A nanobody against an integrase DNA-binding domain

The starting design is a 121-residue nanobody that sits against the strands and adjoining loops of its target, an integrase DNA-binding domain-containing protein from Nitrosomonas. All structures and outcomes here are computed, so each verdict rests on a prediction rather than an experiment.

Target sequence: MLTDTAIRNAKPKDKPYKMADSGGLYLLVKSAGKYWRMHYRYADKRKTLAIGVYPTVNLLSARKKRDEARDLLIKEIDPVLVKAISKQVKKYAHENTFQTIALEWHAKQSATWAESTSLAPI

Starting design: DVQLVESGGGLVQAGGSLRLSCAASGFLLSDYDMYWGRQAPGKGREWVSDIDGDDGDTYYASSVKGRFTISRDNAKNTLYLQMNNLKPEDTALYYCVKDPDIWNYDGGDVWGQGTQVTVSS

Folding the sequences together gives this model.
Amino acid sequence: MLTDTAIRNAKPKDKPYKMADSGGLYLLVKSAGKYWRMHYRYADKRKTLAIGVYPTVNLLSARKKRDEARDLLIKEIDPVLVKAISKQVKKYAHENTFQTIALEWHAKQSATWAESTSLAPI
Amino acid sequence: DVQLVESGGGLVQAGGSLRLSCAASGFLLSDYDMYWGRQAPGKGREWVSDIDGDDGDTYYASSVKGRFTISRDNAKNTLYLQMNNLKPEDTALYYCVKDPDIWNYDGGDVWGQGTQVTVSS
Repeated sequence: MLTDTAIRNAKPKDKPYKMADSGGLYLLVKSAGKYWRMHYRYADKRKTLAIGVYPTVNLLSARKKRDEARDLLIKEIDPVLVKAISKQVKKYAHENTFQTIALEWHAKQSATWAESTSLAPI
Repeated sequence: DVQLVESGGGLVQAGGSLRLSCAASGFLLSDYDMYWGRQAPGKGREWVSDIDGDDGDTYYASSVKGRFTISRDNAKNTLYLQMNNLKPEDTALYYCVKDPDIWNYDGGDVWGQGTQVTVSS
């Protein structure tokens, strides 16, 4: 288990290195900075979630994000996919209106029972 | 049994190139951080290059950056070091290393026996 003191005092080496916490959470220490990652398995593959950058994301926050990702894994949801979808939704919120999301939802409903006309996002 | 076997070393003139190979058995090379190290005569071990098992990012010691390239072929379970523009200072025994899994602690690093690279001026 990591401590705030160990993280703060971790110095970069020529070779990057990793400091394990628990539940797959670790800190990657390299010359450019200290990066939180979570190691996990999904569909029989080893995968890694990028959680954030120390000190912007502190130990407590990194552990909370780890626990959220572990809850998704219990539900058989890939945390990397959820992060990618969340990032795309934020991009739509900046570039497109709520109307675009509603049109995509409506198009899915139409395709389910009636059919074939797709709506372009606006 | 975890095993690492290096090859591709030899004698080469300064400015020349060599490609080292490290054949891994007993584990999937893509699951672990892998690195090349070297030991020159009468000197300590020196880290040369690293490939991150989680994201495949590569890292290099400043003395070799721009001249050496680490890579892997997951289908052949083999790690490579392409060494270009070789200098007499690169003369060393080169070895590959499997870093331990930081979660399961499999008894520390696993080391190959090494392959000799000699660069004549």

Numbering runs sequentially along each chain, without an antibody scheme. The binder's Asp33 in CDR1 and Asp52, Asp54 and Asp55 in CDR2 gather around the target's Lys18 and Arg37. Binder Tyr35, Trp47, Asp50 and Asp99 meet a target loop at Lys15, while binder Tyr59 lies against target Pro16 and Lys30. From CDR3, Ile102 and Trp103 cover the target's Ala20 and Tyr26. Each candidate is made from and compared with the working design, the best so far.

Problem. Are Tyr32→Ala and Asp52→Trp together tolerated without loss of predicted affinity?

Solution. No, predicted affinity is lost. Binder Tyr32 only grazes target Arg46, whereas Asp52 forms salt bridges with target Lys18 and Arg37. The candidate cannot be placed reliably on the target. Trading that charge for a bulky ring is a plausible cause, but the edits are not separated.

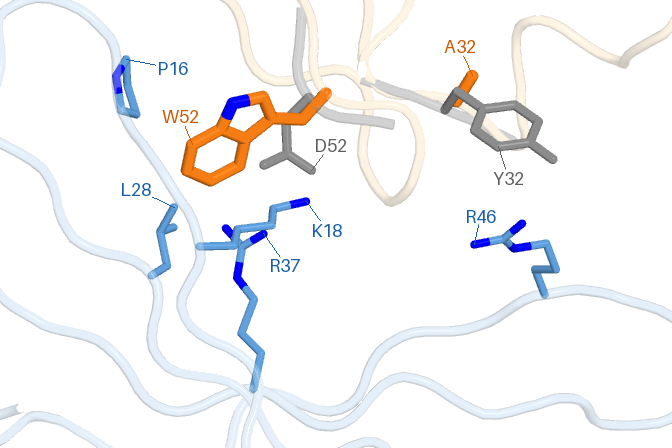
Asp52→Trp and Tyr32→Ala are laid onto the earlier pose near target Lys18, Arg37 and Arg46, with old side chains gray, new ones orange and target residues blue. Dashes in these pictures mark polar contacts in a single prediction; only those that persist from model to model count as bonds in the text.

Problem. Would you say Asp33→Leu pushes the computed affinity up or down?

Solution. Down, in the prediction. Binder Asp33 pairs with target Lys18, and leucine has no charge to offer in its place. No dependable pose emerges, so blaming the missing salt bridge is an inference.

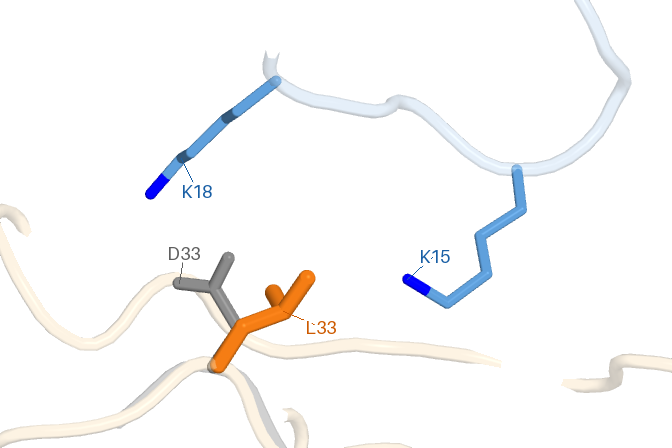
Asp33→Leu is overlaid on the earlier pose beside target Lys15 and Lys18.

Problem. Is the modelled interaction likely to be reinforced by Ile102→Pro?

Solution. No, it is predicted to be undermined. Binder Ile102 rests against target Lys18, Ala20 and Tyr26, and with proline the docking becomes uncertain. Proline reaches less far and restricts the backbone, either of which could spoil the fit of CDR3.

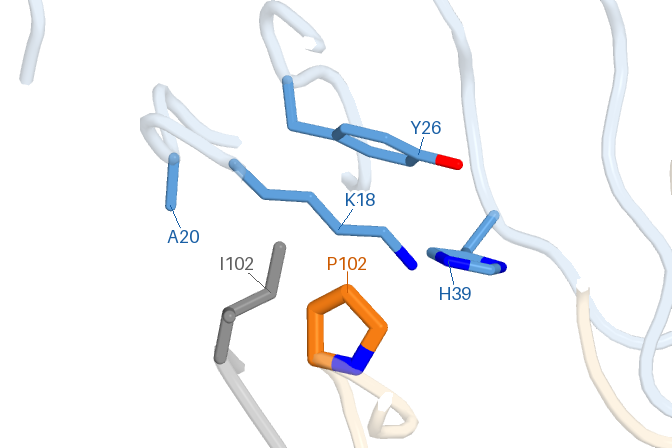
Ile102→Pro is shown with target Lys18, Ala20, Tyr26 and His39.

Problem. Is it true that Asp55→His would leave predicted binding unaffected?

Solution. No, binding is expected to drop. Binder Asp55 makes a salt bridge with target Arg37, which a mostly neutral histidine probably cannot replace. The candidate's placement is too uncertain to show new contacts.

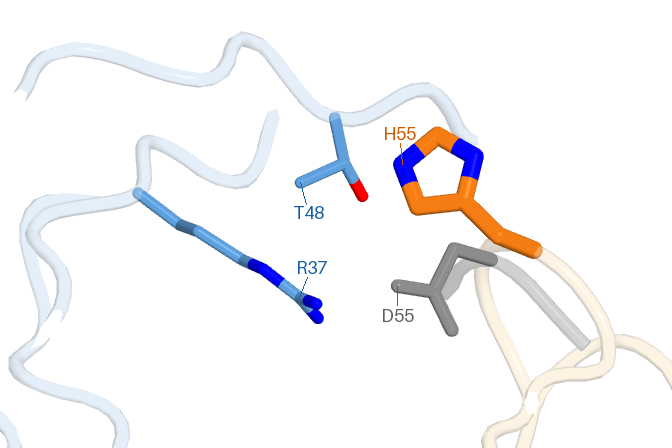
Asp55→His is laid onto the earlier pose near target Arg37 and Thr48.

Problem. Is modelled complex formation favoured or disfavoured by Asp50→Tyr?

Solution. Strongly favoured, by prediction. This CDR2 position gives up a salt bridge with target Lys15 and instead lies against both Lys15 and Pro16. A lysine has a long hydrocarbon stem as well as a charge, and an aromatic ring plausibly suits the surface that stem forms with proline. Tyr50 enters the working design.

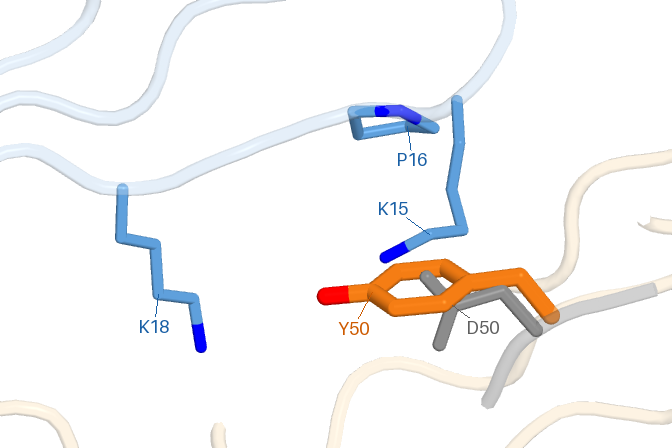
Asp50→Tyr is shown with target Lys15, Pro16 and Lys18.

Problem. Is Asp54→Ser tolerated without loss of computed affinity?

Solution. No, the predicted loss is large. Binder Asp54 pairs with target Lys18 and hydrogen-bonds to target Tyr26, His39 and Thr48. Serine keeps only the bond to Thr48, apparently lacking the reach and charge to hold this network together.

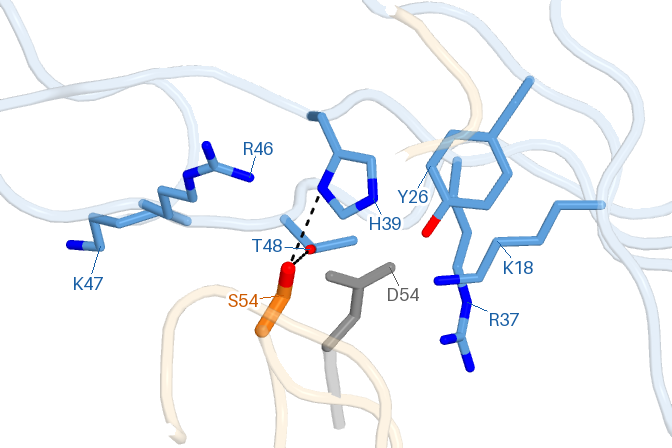
Asp54→Ser appears among target Lys18, Tyr26, His39 and Thr48.

Problem. In your opinion, does Tyr59→Pro move predicted affinity up or down?

Solution. Far down, as computed. In the working design, Tyr59 of CDR2 lies against target Pro16 and Lys30 and hydrogen-bonds to that lysine. Proline touches only Pro16. Losing the lysine probably matters, and proline may also strain the binder's backbone.

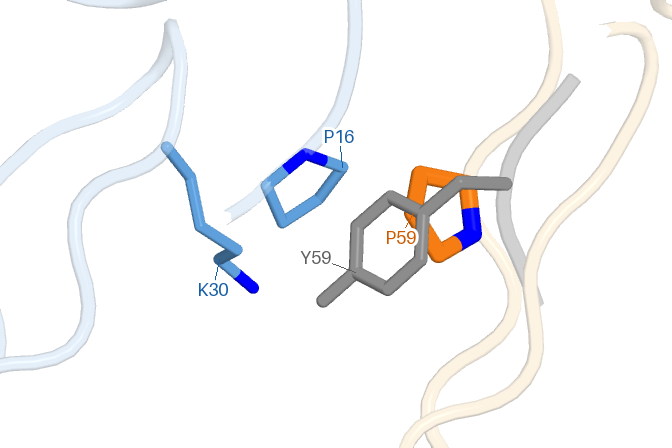
Tyr59→Pro is shown beside target Pro16 and Lys30.

Problem. Is Asp52→Glu likely to reinforce the modelled interaction?

Solution. No, it is predicted to undermine it severely. Glutamate keeps the salt bridges to target Lys18 and Arg37, so look at the neighbours. Binder Asp54 loses its links to target Lys18 and Tyr26, and binder Tyr50 loses target Pro16. New packing elsewhere, including binder Trp47 against that proline, does not compensate. One extra methylene seems enough to unsettle the surrounding fit.

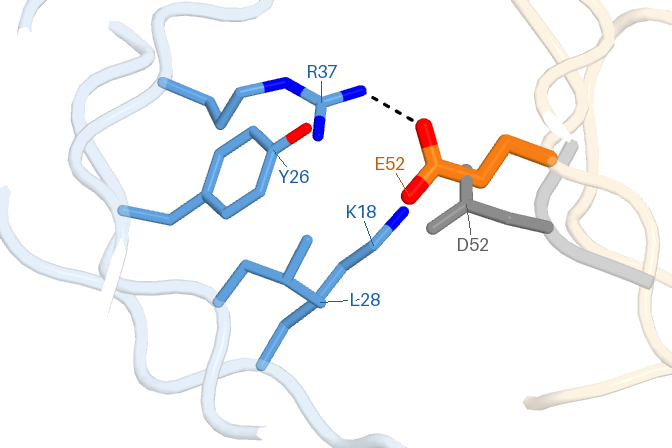
Asp52→Glu is shown with target Lys18, Tyr26, Leu28 and Arg37.

Problem. Is it true that Asp54→Gln with Trp103→Ser would leave computed binding unaffected?

Solution. No, predicted binding drops. Gln54 rests against target Arg37 and Thr48 without the aspartate's polar network. Binder Trp103 covers a target patch running from Ala20 to Tyr26 and hydrogen-bonds to target His39, which serine merely brushes. The binder shifts, and its Asp52 and Asp55 pick up target Lys30. Either edit could contribute to the decline.

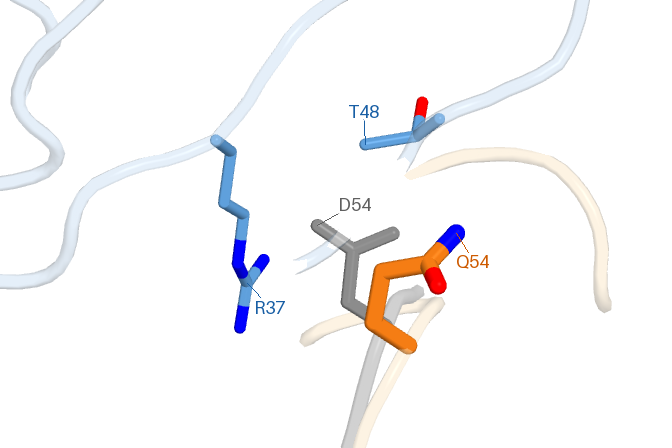
Asp54→Gln is shown near target Arg37 and Thr48, with the old binder laid onto the new pose.

Problem. Does Tyr35→Ala favour or disfavour the predicted complex?

Solution. The complex is heavily disfavoured in the prediction. Binder Tyr35 leans on target Lys15, and with alanine no reliable arrangement is found. A methyl group presumably leaves a gap where the ring supports the lysine.

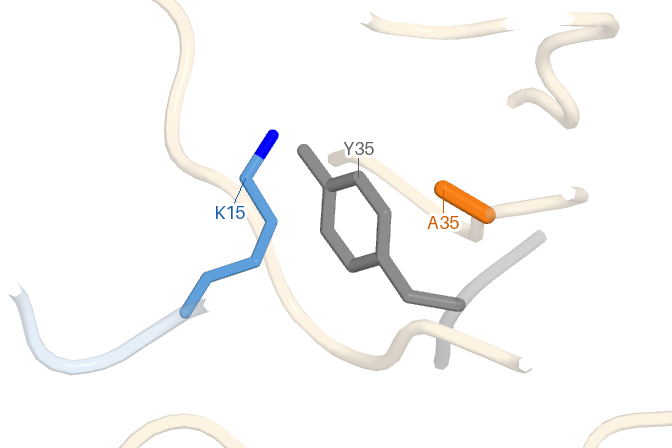
Tyr35→Ala is shown beside target Lys15.

Problem. Is Trp103→Tyr tolerated without loss of modelled affinity?

Solution. Yes, predicted affinity is about unchanged. Tyrosine covers less of the target and loses the hydrogen bond to its His39, but still meets Ala20 and Gly24 and bonds to the target backbone at Gly24 and Leu25. These changes may offset each other. The working design keeps Trp103.

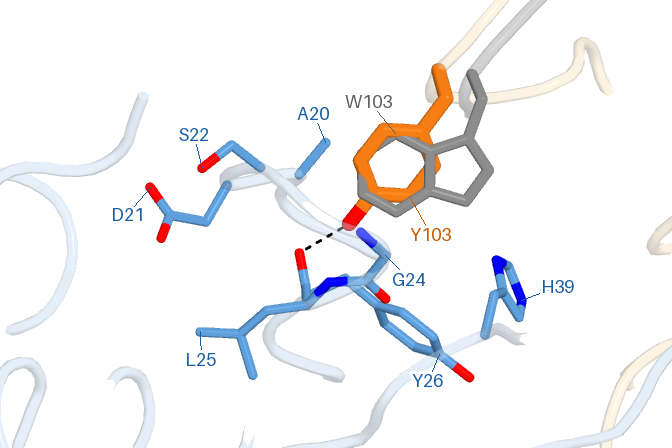
Trp103→Tyr appears with target Ala20, Gly24, Leu25, Tyr26 and His39.

Problem. Which way do you think Tyr50→Arg and Asp101→Leu together push predicted affinity?

Solution. Sharply down, by computation. Binder Tyr50 covers target Lys15 and Pro16, while Asp101 in CDR3 has no consistent partner on the target. The candidate yields no trustworthy pose. Arginine could be repelled by the nearby lysine, although a cost from the leucine cannot be excluded.

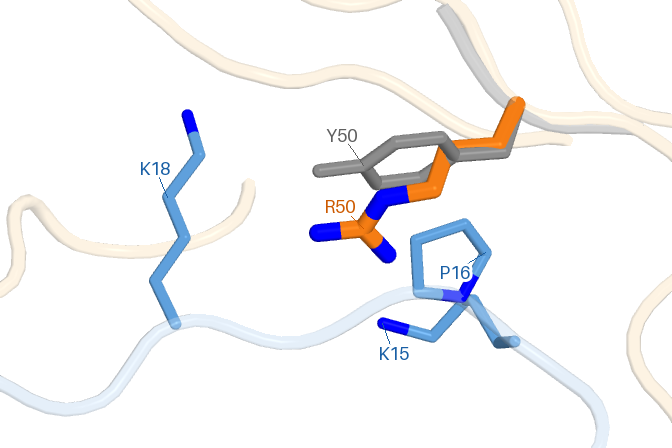
Tyr50→Arg is overlaid on the earlier pose near target Lys15, Pro16 and Lys18.

Problem. Is the computed interaction likely to be reinforced by Asp31→Tyr?

Solution. No, it is predicted to stay much as it is. Either residue at this CDR1 position touches target Arg46 and makes a backbone hydrogen bond with it, which may explain why the side chain matters little. Asp31 stays.

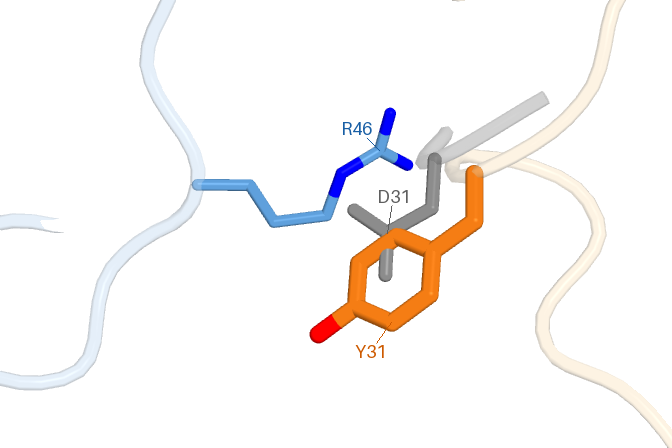
Asp31→Tyr is shown beside target Arg46.

Problem. Is it true that Ile102→Leu with Tyr105→Gln would leave modelled binding unaffected?

Solution. No, binding is predicted to rise. Leucine meets target Lys18, Ala20 and Tyr26 just as isoleucine does, and binder position 105 makes no lasting target contact before or after. Binder Trp103 even loses touch with target Ser22. The contacts do not explain the gain, and neither edit can claim it alone. Both join the working design.

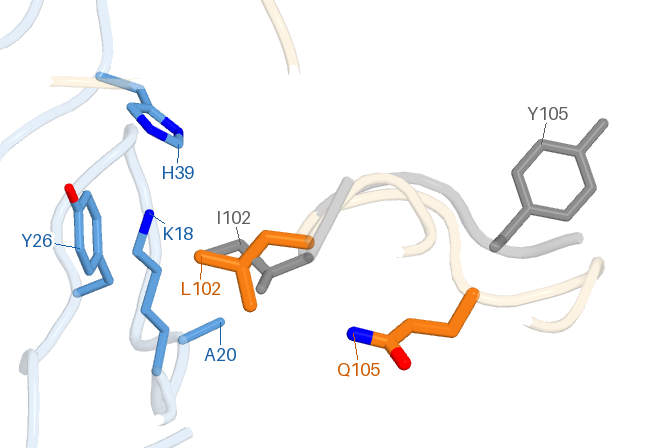
Ile102→Leu and Tyr105→Gln are shown with target Lys18, Ala20, Tyr26 and His39.

Problem. Is computed complex formation favoured or disfavoured by Tyr50→Asn?

Solution. Disfavoured, the prediction says. Asparagine still touches target Lys15 but no longer Pro16, and added packing of binder Trp103 against target His39 does not make up the difference. This supports the idea that the tyrosine's broader coverage is useful.

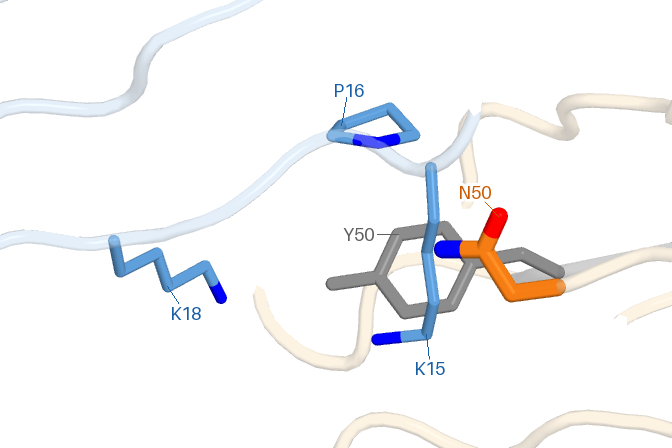
Tyr50→Asn appears beside target Lys15, Pro16 and Lys18.

Problem. Are Tyr50→Gln and Tyr59→Asp together tolerated without loss of predicted affinity?

Solution. Yes, expected affinity is about the same. Gln50 replaces the ring's packing with a hydrogen bond to target Lys15. Asp59 stays against target Pro16 and forms a salt bridge with target Lys30, as binder Asp57 now does too. These polar contacts may compensate for the lost rings, though only the pair is tested. The working design retains both tyrosines.

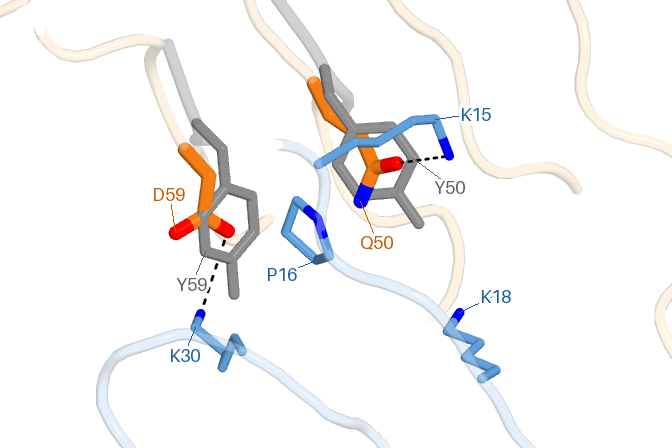
Tyr50→Gln and Tyr59→Asp are shown with target Lys15, Pro16 and Lys30.

Problem. Would you expect Asp99→Gln to push modelled affinity up or down?

Solution. Up, in the prediction. This CDR3 position exchanges a salt bridge with target Lys15 for a hydrogen bond to it. With binder rings already flanking that lysine, a neutral amide may be easier to withdraw from water than a carboxylate, though the contacts alone do not establish this. Gln99 is carried forward.

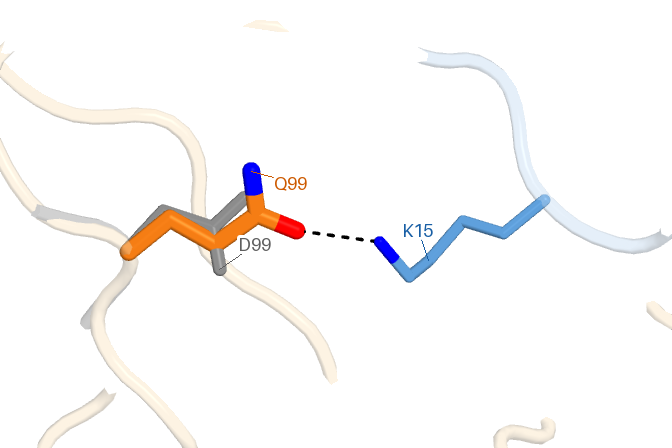
Asp99→Gln is shown beside target Lys15.

The best design of the series carries Asp50→Tyr, Asp99→Gln, Ile102→Leu and Tyr105→Gln. It ranks far above the start, and its interface is predicted with confidence.

Final design: DVQLVESGGGLVQAGGSLRLSCAASGFLLSDYDMYWGRQAPGKGREWVSYIDGDDGDTYYASSVKGRFTISRDNAKNTLYLQMNNLKPEDTALYYCVKQPDLWNQDGGDVWGQGTQVTVSS

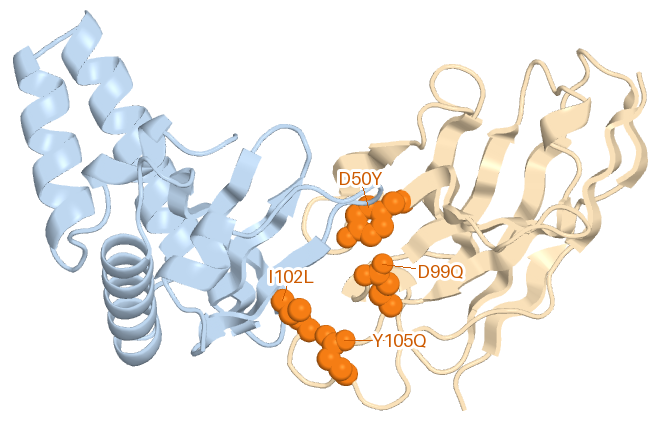
The whole final complex is shown with the target pale blue, the binder pale orange and the side chains that differ from the start as orange spheres.

What, then, does this target want from a binder? Around its Lys18 and Arg37, the predictions favour aspartates at binder positions 33, 52, 54 and 55, with Asp54 also bonding to target Tyr26, His39 and Thr48. Length appears to matter alongside charge, since even glutamate at 52 is very costly.

At target Lys15 and Pro16, the predictions favour packing and neutral hydrogen bonding, supplied by binder Tyr35, Tyr50 and Gln99. Binder Tyr59 extends that surface to target Lys30, although Gln50 with Asp59 serves about equally well. Over target Ala20 and Tyr26, the preference is for a branched hydrophobic residue at binder position 102, best seen as leucine accompanied by Gln105, and for tryptophan or tyrosine next door at 103. Binder position 31 accepts either aspartate or tyrosine.

The predictions argue against stripping charge from the binder's aspartate cluster, placing proline at 59 or 102, shrinking Tyr35 or Tyr50 without compensation and, less certainly, setting a positive charge at 50 beside the target's Lys15.